# Reshaping a nanobody's interface with the toxin RelE

The surface that this nanobody covers on the *Moraxella* addiction module toxin RelE is formed by a helix near the C-terminus and a largely hydrophobic patch beside it, where strands, a loop and an N-terminal helix meet.

Target sequence: MTFIETSIFTKAIKELFDDDEYRKIQNELLNDPQKGDLIQGTGGLRKIRFGRNSGKSSGVRILYYYTDEFGRIYLFAVYPKSVKDNITNAEKAVFKTLITILKQELKNG

Starting nanobody: QWQLVESGGGLVQAGGSLRLSCTASGFLSDFPLVGWYRQTAGNEREWVAWISNSGSTDYADSVKGRFTISRDNAKNTVYLQMNSLKPEDTAVYYCAAVRLGTGPGPLKIYWGQGTPVTVSS

Folding the sequences together gives this model.
């Protein structure tokens, strides 16, 4: 199982979590990659919620795509709920397109 | 001052053709994904077609075989060739360019002003 991060995800995750917190998030996703809720209309994008340490009320959202066939978890974005709670229908279409491209590239090598 | 400007919309008879153009004020090669959406009154924008940096294309099922997206990087322009037009293709057509990582959210969509297309029966 391989994690693949976008540059956006890499920058944001370092700002939101320390190394130990991020390791726990990675372990949770490795244990159950399908835990996140499927977002309709995206071709397989998932949203999962994580709390922050010490009882902080504002959680974070991770957008990711999991492919069992290739054993990969693609981490697209992480952000606080206060920034965006739900993605829009226009944004869902963008993620559908990005995931379609990704699936095609995986099949073609 | 980043801008996308559509042109080529108009009135056309069913079965006819139109070619839409979208010209950017900056380099379109800076966007991993450029495409077309359309919108009818009272509805959200509907995806039509996209073209990636590598030239990969995809189309909504409702337009496959009739519409072709292409790009000309030298002219900084994306085209939508629309053939065999039907009355249900009537909409305002928007050029869209996508950036990842331009703000606090997961992505940013840049929209043109829209160019209306009317297909009469």
């Amino acid at each position: 199982m391989t994690f693949i991060e976008t540059s956006i995800f890499t920058k944001a995750i370092k700002e939101l979590f320390d190394d130990d917190e991020y390791r726990k998030i990675q372990n949770e996703l490795l244990n159950d990659p399908q835990k996140g809720d499927l977002i309709q209309g995206t071709g397989g994008l998932r949203k999962i919620r994580f709390g922050r340490n010490s009882g902080k009320s504002s959680g974070v959202r991770i957008l990711y795509y999991y492919t069992d066939e290739f054993g990969r978890i693609y981490l697209f974005a992480v952000y606080p709920k206060s920034v965006k709670d739900n993605i829009t229908n226009a944004e869902k279409a963008v993620f559908k397109t990005l995931i379609t491209i990704l699936k095609q590239e995986l099949k073609n090598g | 001052q980043w801008q996308l400007v559509e042109s080529g919309g108009g009135l056309v008879q069913a079965g006819g053709s139109l070619r839409l153009s979208c010209t950017a004020s900056g380099f379109l090669s800076d966007f991993p994904l450029v495409g077309w959406y359309r919108q009818t009154a009272g509805n959200e924008r509907e995806w039509v077609a996209w073209i990636s940096n590598s030239g990969s294309t995809d189309y909504a099922d409702s337009v496959k075989g009739r519409f072709t997206i292409s790009r000309d990087n030298a002219k900084n322009t994306v085209y939508l060739q629309m053939n065999s037009l039907k009355p249900e293709d009537t909409a305002v057509y928007y050029c869209a360019a996508v950036r990842l990582g331009t703000g606090p959210g997961p992505l940013k969509i840049y929209w043109g002003q829209g160019t209306p297309v009317t297909v009469s029966s």

Numbering runs sequentially along each chain and follows no antibody scheme. All structures and binding effects described here come from structure prediction, not from laboratory measurement.

In the starting model, the nanobody's L33 in CDR1, W50 in CDR2, and V98, L107 and I109 in CDR3 lie along the target's C-terminal helix. Its L100 and P106, also in CDR3, reach the adjoining patch, while its framework residues E44, W47 and W111 meet the start of the helix. Each mutant is compared with the baseline, meaning the best design so far.

## CDR3 and the CDR2 tryptophan

With P106Y, the modelled complex seems more loosely bound. The nanobody's proline nestles among target L63, Y79, K84 and F95, whereas the tyrosine mutant cannot be placed reliably. A pocket that fits a compact ring may lack room for a phenol.

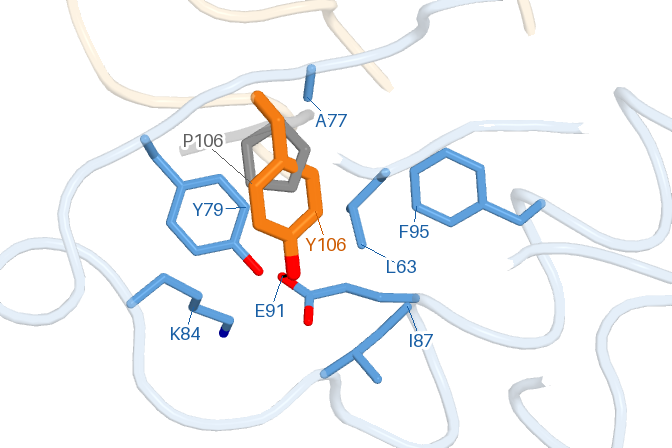
P106Y beside target L63, Y79, K84 and F95, with the old side chain in gray, the new one in orange and target residues in blue. Here and below, any dashes link polar atoms that lie close in one sampled model; a bond that most other predictions lack is treated as absent in the text.

W50T is likely a setback for predicted binding. The CDR2 tryptophan rests against target T97, and with threonine the binding geometry becomes uncertain. A broad indole can cover an exposed stretch of helix, which a short polar side chain probably cannot do.

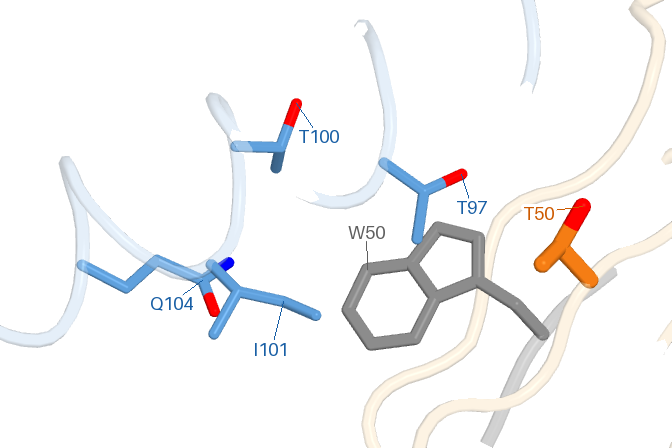
W50T with target T97, T100, I101 and Q104.

Set against the baseline, P106G is computed to be about equivalent. Glycine gives up the proline's pocket contacts and only grazes target I8 and A77, but the nanobody's P104 now leans on target K84. That neighboring contact may offset the loss, so a similar outcome need not mean an unchanged interface. The substitution is not kept.

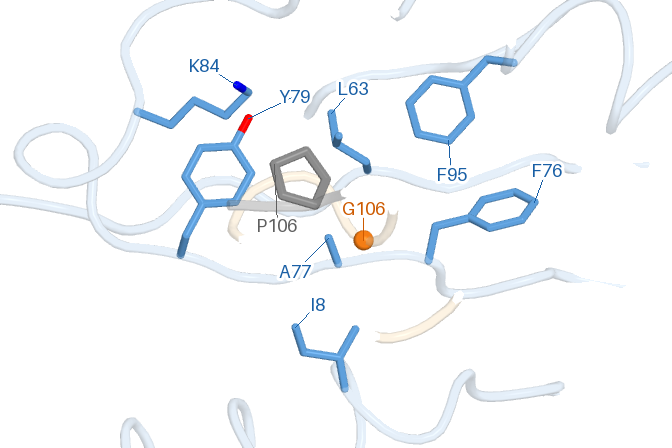
P106G among target I8, L63, A77, Y79, K84 and F95.

The L107H mutant is predicted to bind more weakly than the baseline. This CDR3 leucine fits against target E91, V94 and F95, and no dependable arrangement emerges with histidine. Although a glutamate is nearby, the valine and phenylalanine probably make this a poor place for a polar ring.

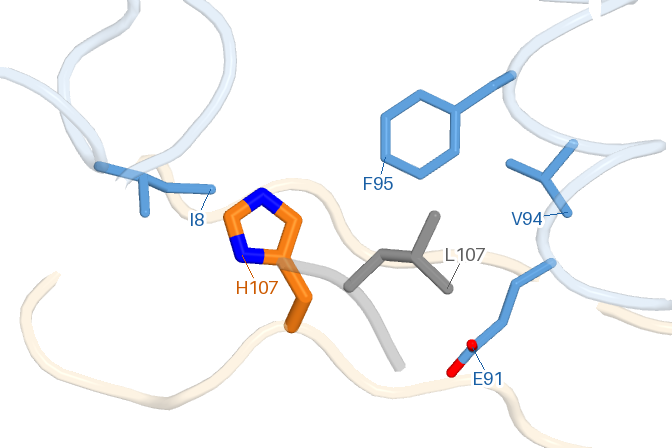
L107H laid onto the baseline's pose, near target E91, V94 and F95.

With L100I, the predicted complex looks less tightly held. The CDR3 leucine touches target I8, while the isoleucine mutant has no trustworthy placement. The two side chains are equal in size and similarly hydrophobic, so shape is the likely issue: isoleucine branches closer to the backbone and may restrict the loop.

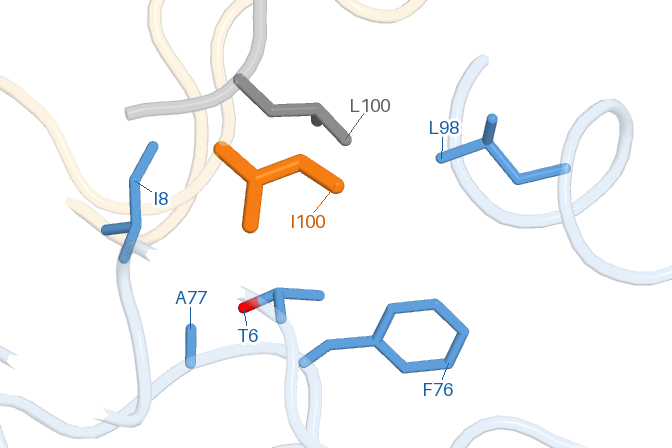
L100I near target I8, F76 and L98.

P104F is likely a wash in the predictions. Both proline and phenylalanine at this CDR3 position merely brush target V83, and the nanobody's L100 loses its contact with target I8. Extra hydrophobic surface seems to earn little when it finds nothing to cover. The baseline keeps its proline.

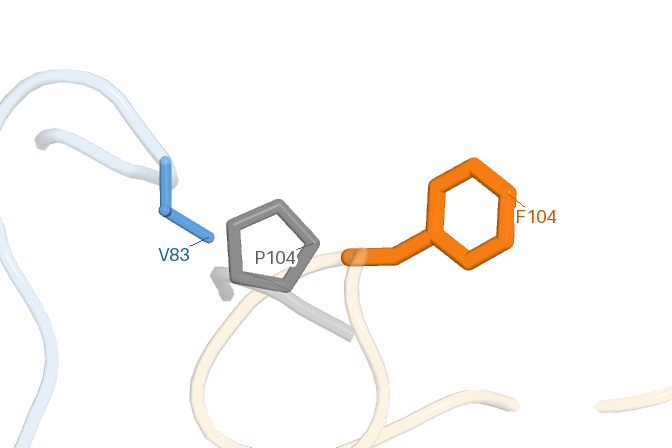
P104F beside target V83, with the old nanobody laid onto the new pose.

For P106F, the computed comparison with the baseline comes out worse. The proline's fit among target L63, Y79, K84 and F95 gives way to an uncertain complex. Since phenylalanine is tyrosine without the hydroxyl, the two results together point toward bulk or loop shape rather than that polar group.

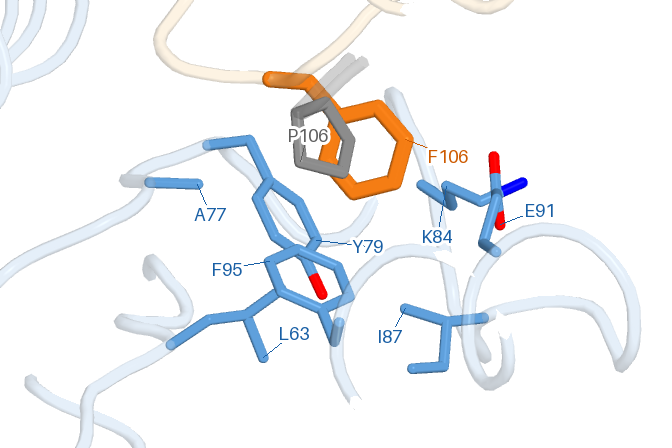
P106F among target L63, Y79, K84 and F95.

## Along the target's C-terminal helix

Between the L33H mutant and the baseline, the mutant is expected to be the weaker binder. The CDR1 leucine lies on target T97 and L98, and the model cannot settle on a position for the histidine version. Covering a polar ring costs it favorable interactions with water, and the target's leucine probably offers little in return.

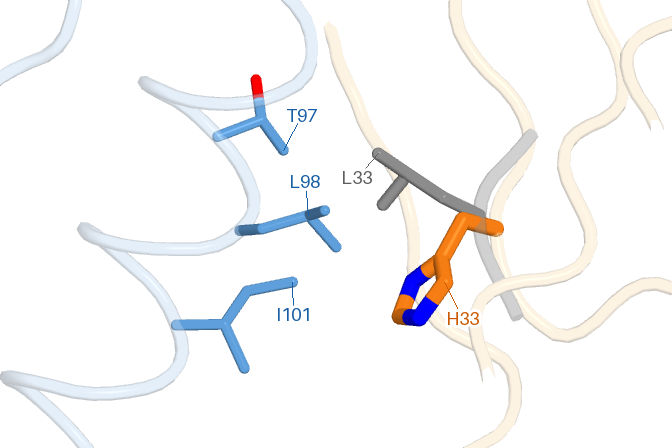
L33H laid onto the baseline's pose, with target T97, L98 and I101.

With L107V, the two proteins seem more loosely bound in the model. Leucine reaches target E91, V94 and F95, but no contacts can be assigned with confidence to valine. The side chain is still hydrophobic, so the loss plausibly reflects shorter reach or different branching.

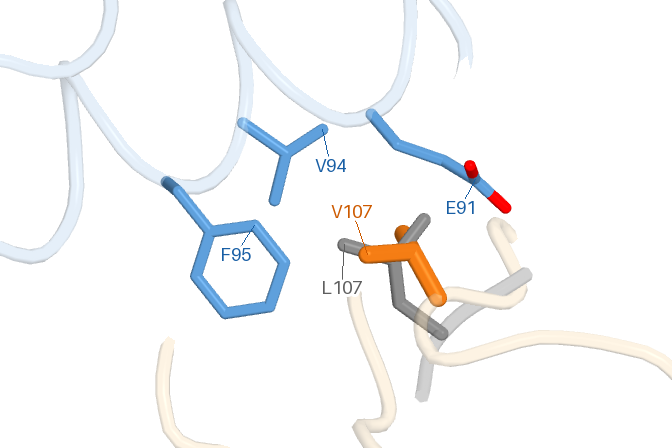
L107V facing target E91, V94 and F95.

I109H is predicted to be a step backward. The CDR3 isoleucine covers target A90, E91 and V94 near the start of the helix, whereas the mutant's docking is unresolved. As at nanobody positions 33 and 107, histidine may be a poor stand-in for an aliphatic side chain.

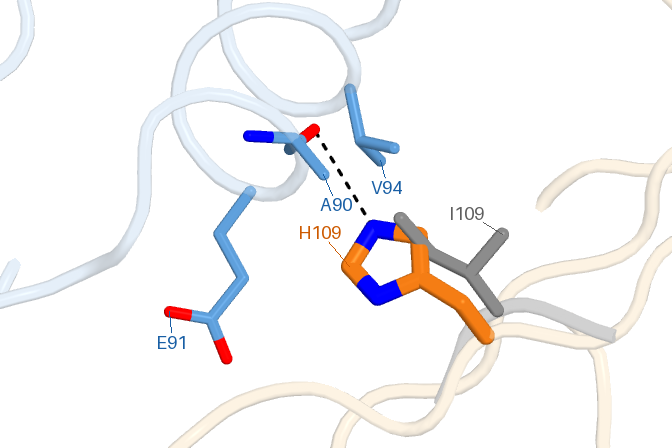
I109H next to target A90, E91 and V94.

Compared with the baseline, W50I gives a worse prediction. The tryptophan's contact with target T97 has no reliable counterpart in the mutant. Isoleucine is nonpolar where threonine is polar, yet both fall short, suggesting that hydrophobicity alone cannot replace the large, flat ring.

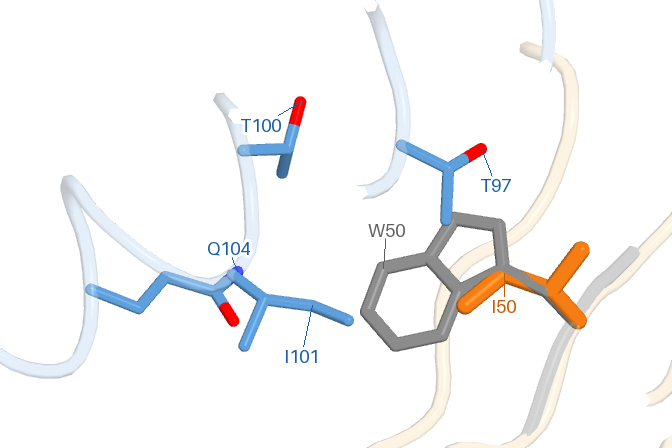
W50I laid onto the baseline's pose, near target T97, T100 and I101.

## The pocket and the neighboring helices

The P106E mutant is expected to bind less tightly than the baseline. The proline's seat among target L63, Y79, K84 and F95 is replaced by no clear binding mode. Target K84 might look like a salt-bridge partner, but the cost of putting a charge in a mostly nonpolar pocket may outweigh any attraction.

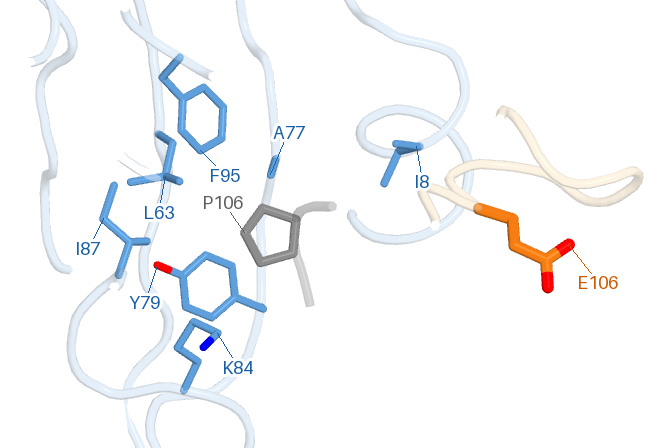
P106E laid onto the baseline's pose, among target L63, Y79, K84 and F95.

With W50A, the computed complex appears looser. Alanine removes the ring that lies on target T97, and the nanobody's placement becomes doubtful. Alanine is unlikely to clash with anything, so lost packing is the simplest reading of all three smaller replacements. The ring may also help support the nanobody's own loops.

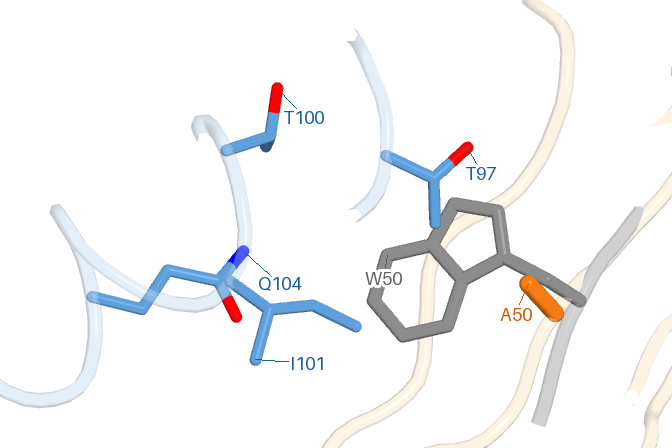
W50A opposite target T97, T100, I101 and Q104.

L100Q is likely a loss for modelled binding. Leucine contacts target I8, while the glutamine mutant yields no convincing complex. Glutamine changes both polarity and shape, and together with L100I it suggests a preference for leucine's particular nonpolar form. The contact with target I8 is not a sufficient explanation, because P104F loses it at no evident cost.

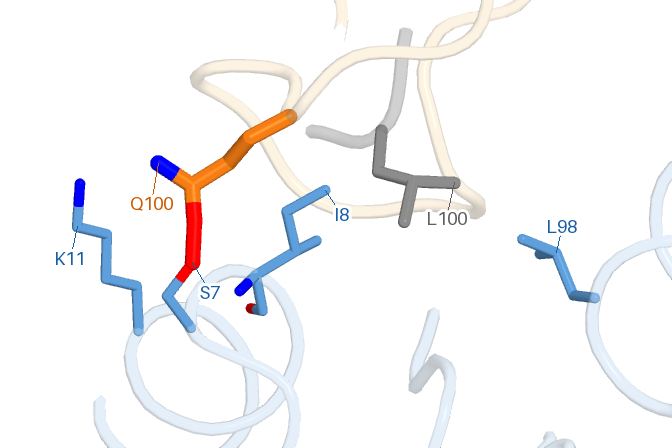
L100Q near target S7, I8, K11 and L98.

The prediction for P106I falls below that for the baseline. Where proline fits against target L63, Y79, K84 and F95, isoleucine cannot be located with any certainty. Aromatic, charged and branched replacements all do worse, while glycine is tolerated. The position probably needs compactness, or a backbone turn that proline and glycine both allow.

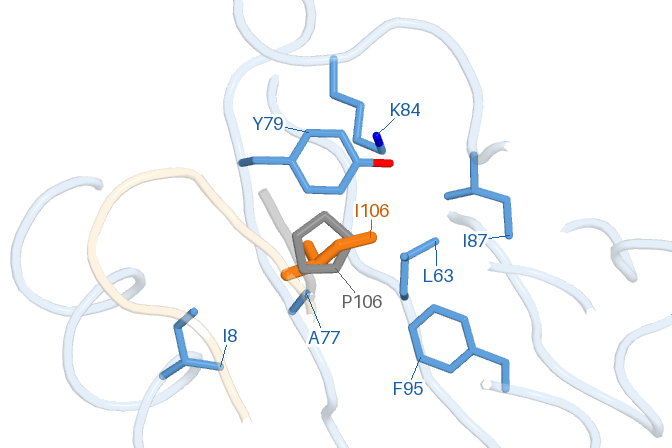
P106I surrounded by target L63, Y79, K84 and F95.

The L33W mutant is modelled as a weaker binder than the baseline. Leucine sits against target T97 and L98, and tryptophan leaves the complex poorly defined. Like histidine, it brings a rigid, flat ring to a site that seems better suited to a medium-sized aliphatic group. The starting nanobody is still the baseline.

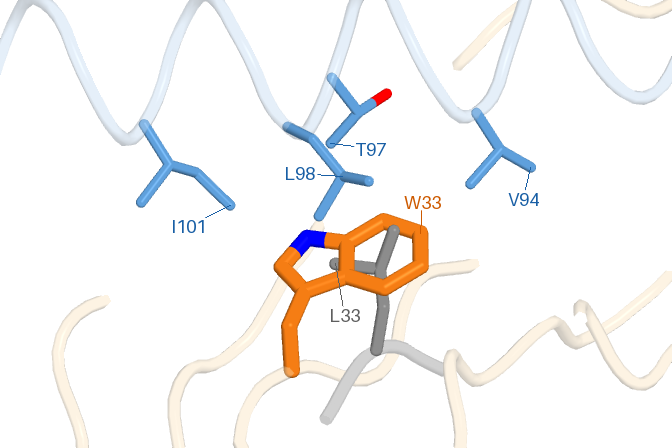
L33W alongside target V94, T97, L98 and I101.

## The CDR2 flank and the CDR3 loop

With D58L, the modelled complex seems more tightly bound. The CDR2 aspartate only skims target T100, and leucine likewise makes just glancing contact with target T97, T100 and Q104. The clearer changes occur elsewhere. The nanobody's S52 now presses against target I101, and its S54 and S56 form hydrogen bonds with target E105. Meanwhile its L100 leaves target I8, and its I109 leaves target A90 and E91.

Exchanging a charge for a nonpolar group may let CDR2 settle closer to the helix, so that serines already present become useful. D58L is carried forward as the new baseline.

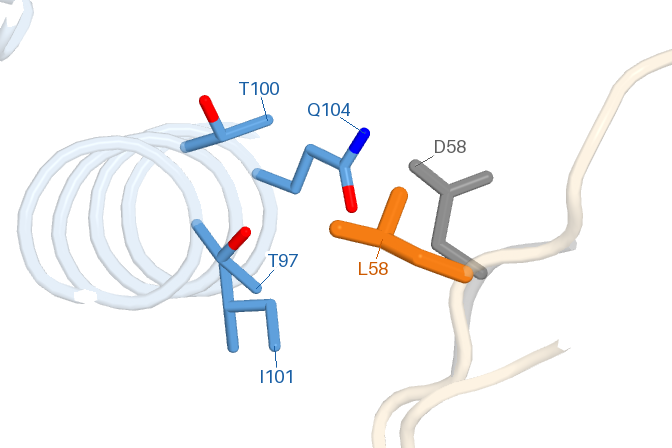
D58L near target T97, T100, I101 and Q104, with the old nanobody laid onto the new pose.

L107F, added to this baseline, is predicted to be a large setback. Leucine is seated against target E91, V94 and F95, whereas the phenylalanine mutant finds no credible fit. Its ring may be too bulky or rigid for the site. With smaller, larger and more polar replacements all doing worse, a close shape match to leucine is the likely explanation.

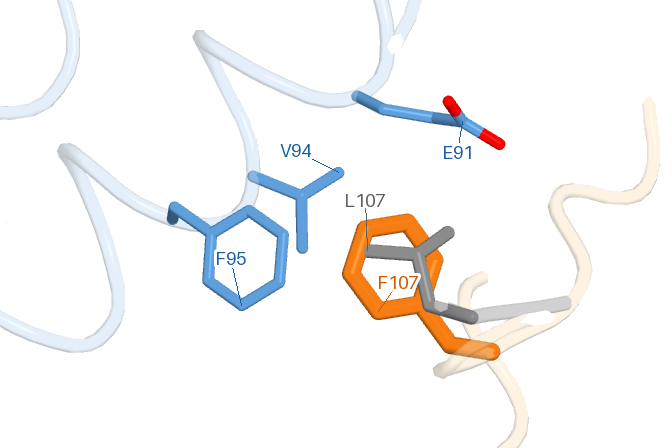
L107F beside target E91, V94 and F95.

Against the D58L baseline, P104R is computed to be far better. The CDR3 proline lightly touches target V83 and K84, and arginine is similarly marginal beside target Y79 and V83, so its own contacts do not explain the gain. Elsewhere, the nanobody's G101 forms a backbone-to-backbone hydrogen bond with target F76, and its L58 now rests on target T97.

Removing proline's constraint may let CDR3 align with the target strand. However, P104F also removes that proline, without benefit in the starting design, so arginine's suitability for an exposed position or the presence of D58L may matter too. P104R is kept.

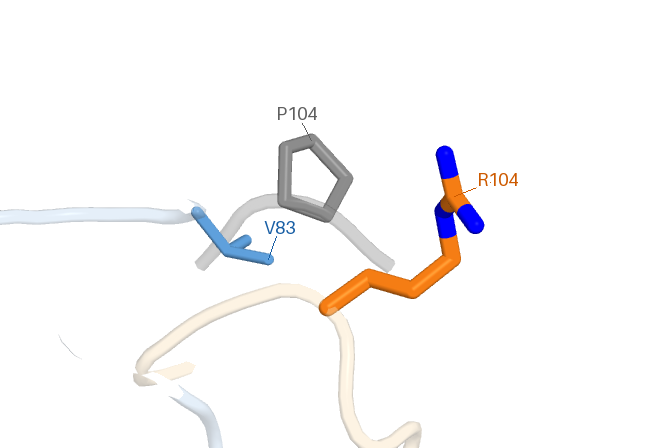
P104R next to target V83.

## The interface as a whole

The best design is D58L/P104R. It is predicted to bind far better than the starting nanobody, and its interface is modelled with confidence.

Final nanobody: QWQLVESGGGLVQAGGSLRLSCTASGFLSDFPLVGWYRQTAGNEREWVAWISNSGSTLYADSVKGRFTISRDNAKNTVYLQMNSLKPEDTAVYYCAAVRLGTGRGPLKIYWGQGTPVTVSS

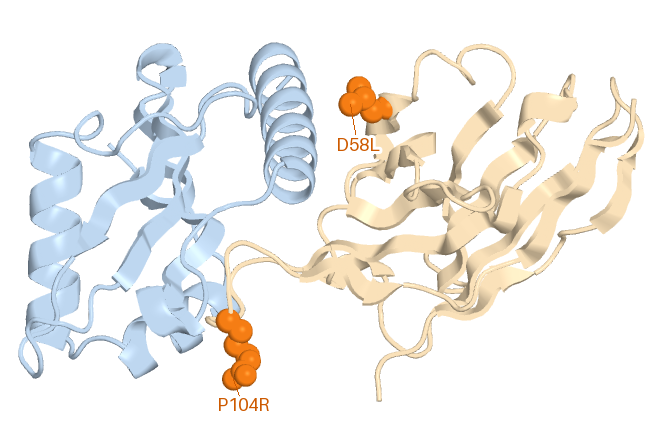
The whole final complex, with the target in pale blue, the nanobody in pale orange and the D58L/P104R side chains as orange spheres.

The predictions favor a closely fitted hydrophobic core. In CDR3, that means a compact proline at 106 among target L63, Y79, K84, E91 and F95, and leucine at 107 against target E91, V94 and F95. It also means leucine at 100, which in the final model lies on target F76, F95 and L98. Along the helix, they favor the nanobody's aliphatic L33 on target T97 and L98 and its broad W50 on target T97. Its P32 and V98 add contacts with target L98 and V94 respectively, though neither is tested by substitution.

Around this core, the predictions favor leucine over aspartate at nanobody position 58 and, in that background, arginine over proline at 104. These choices come with CDR2 serines that engage target I101 and E105, and with a backbone hydrogen bond from the nanobody's G101 to target F76.

The changes they disfavor in the nanobody are bulky, branched or acidic side chains at 106, smaller residues at 50, rings at 33, histidine at 109, and even conservative replacements of the leucines at 100 and 107. For this surface, the predicted gains come from preserving the core and adjusting lightly engaged positions at its rim.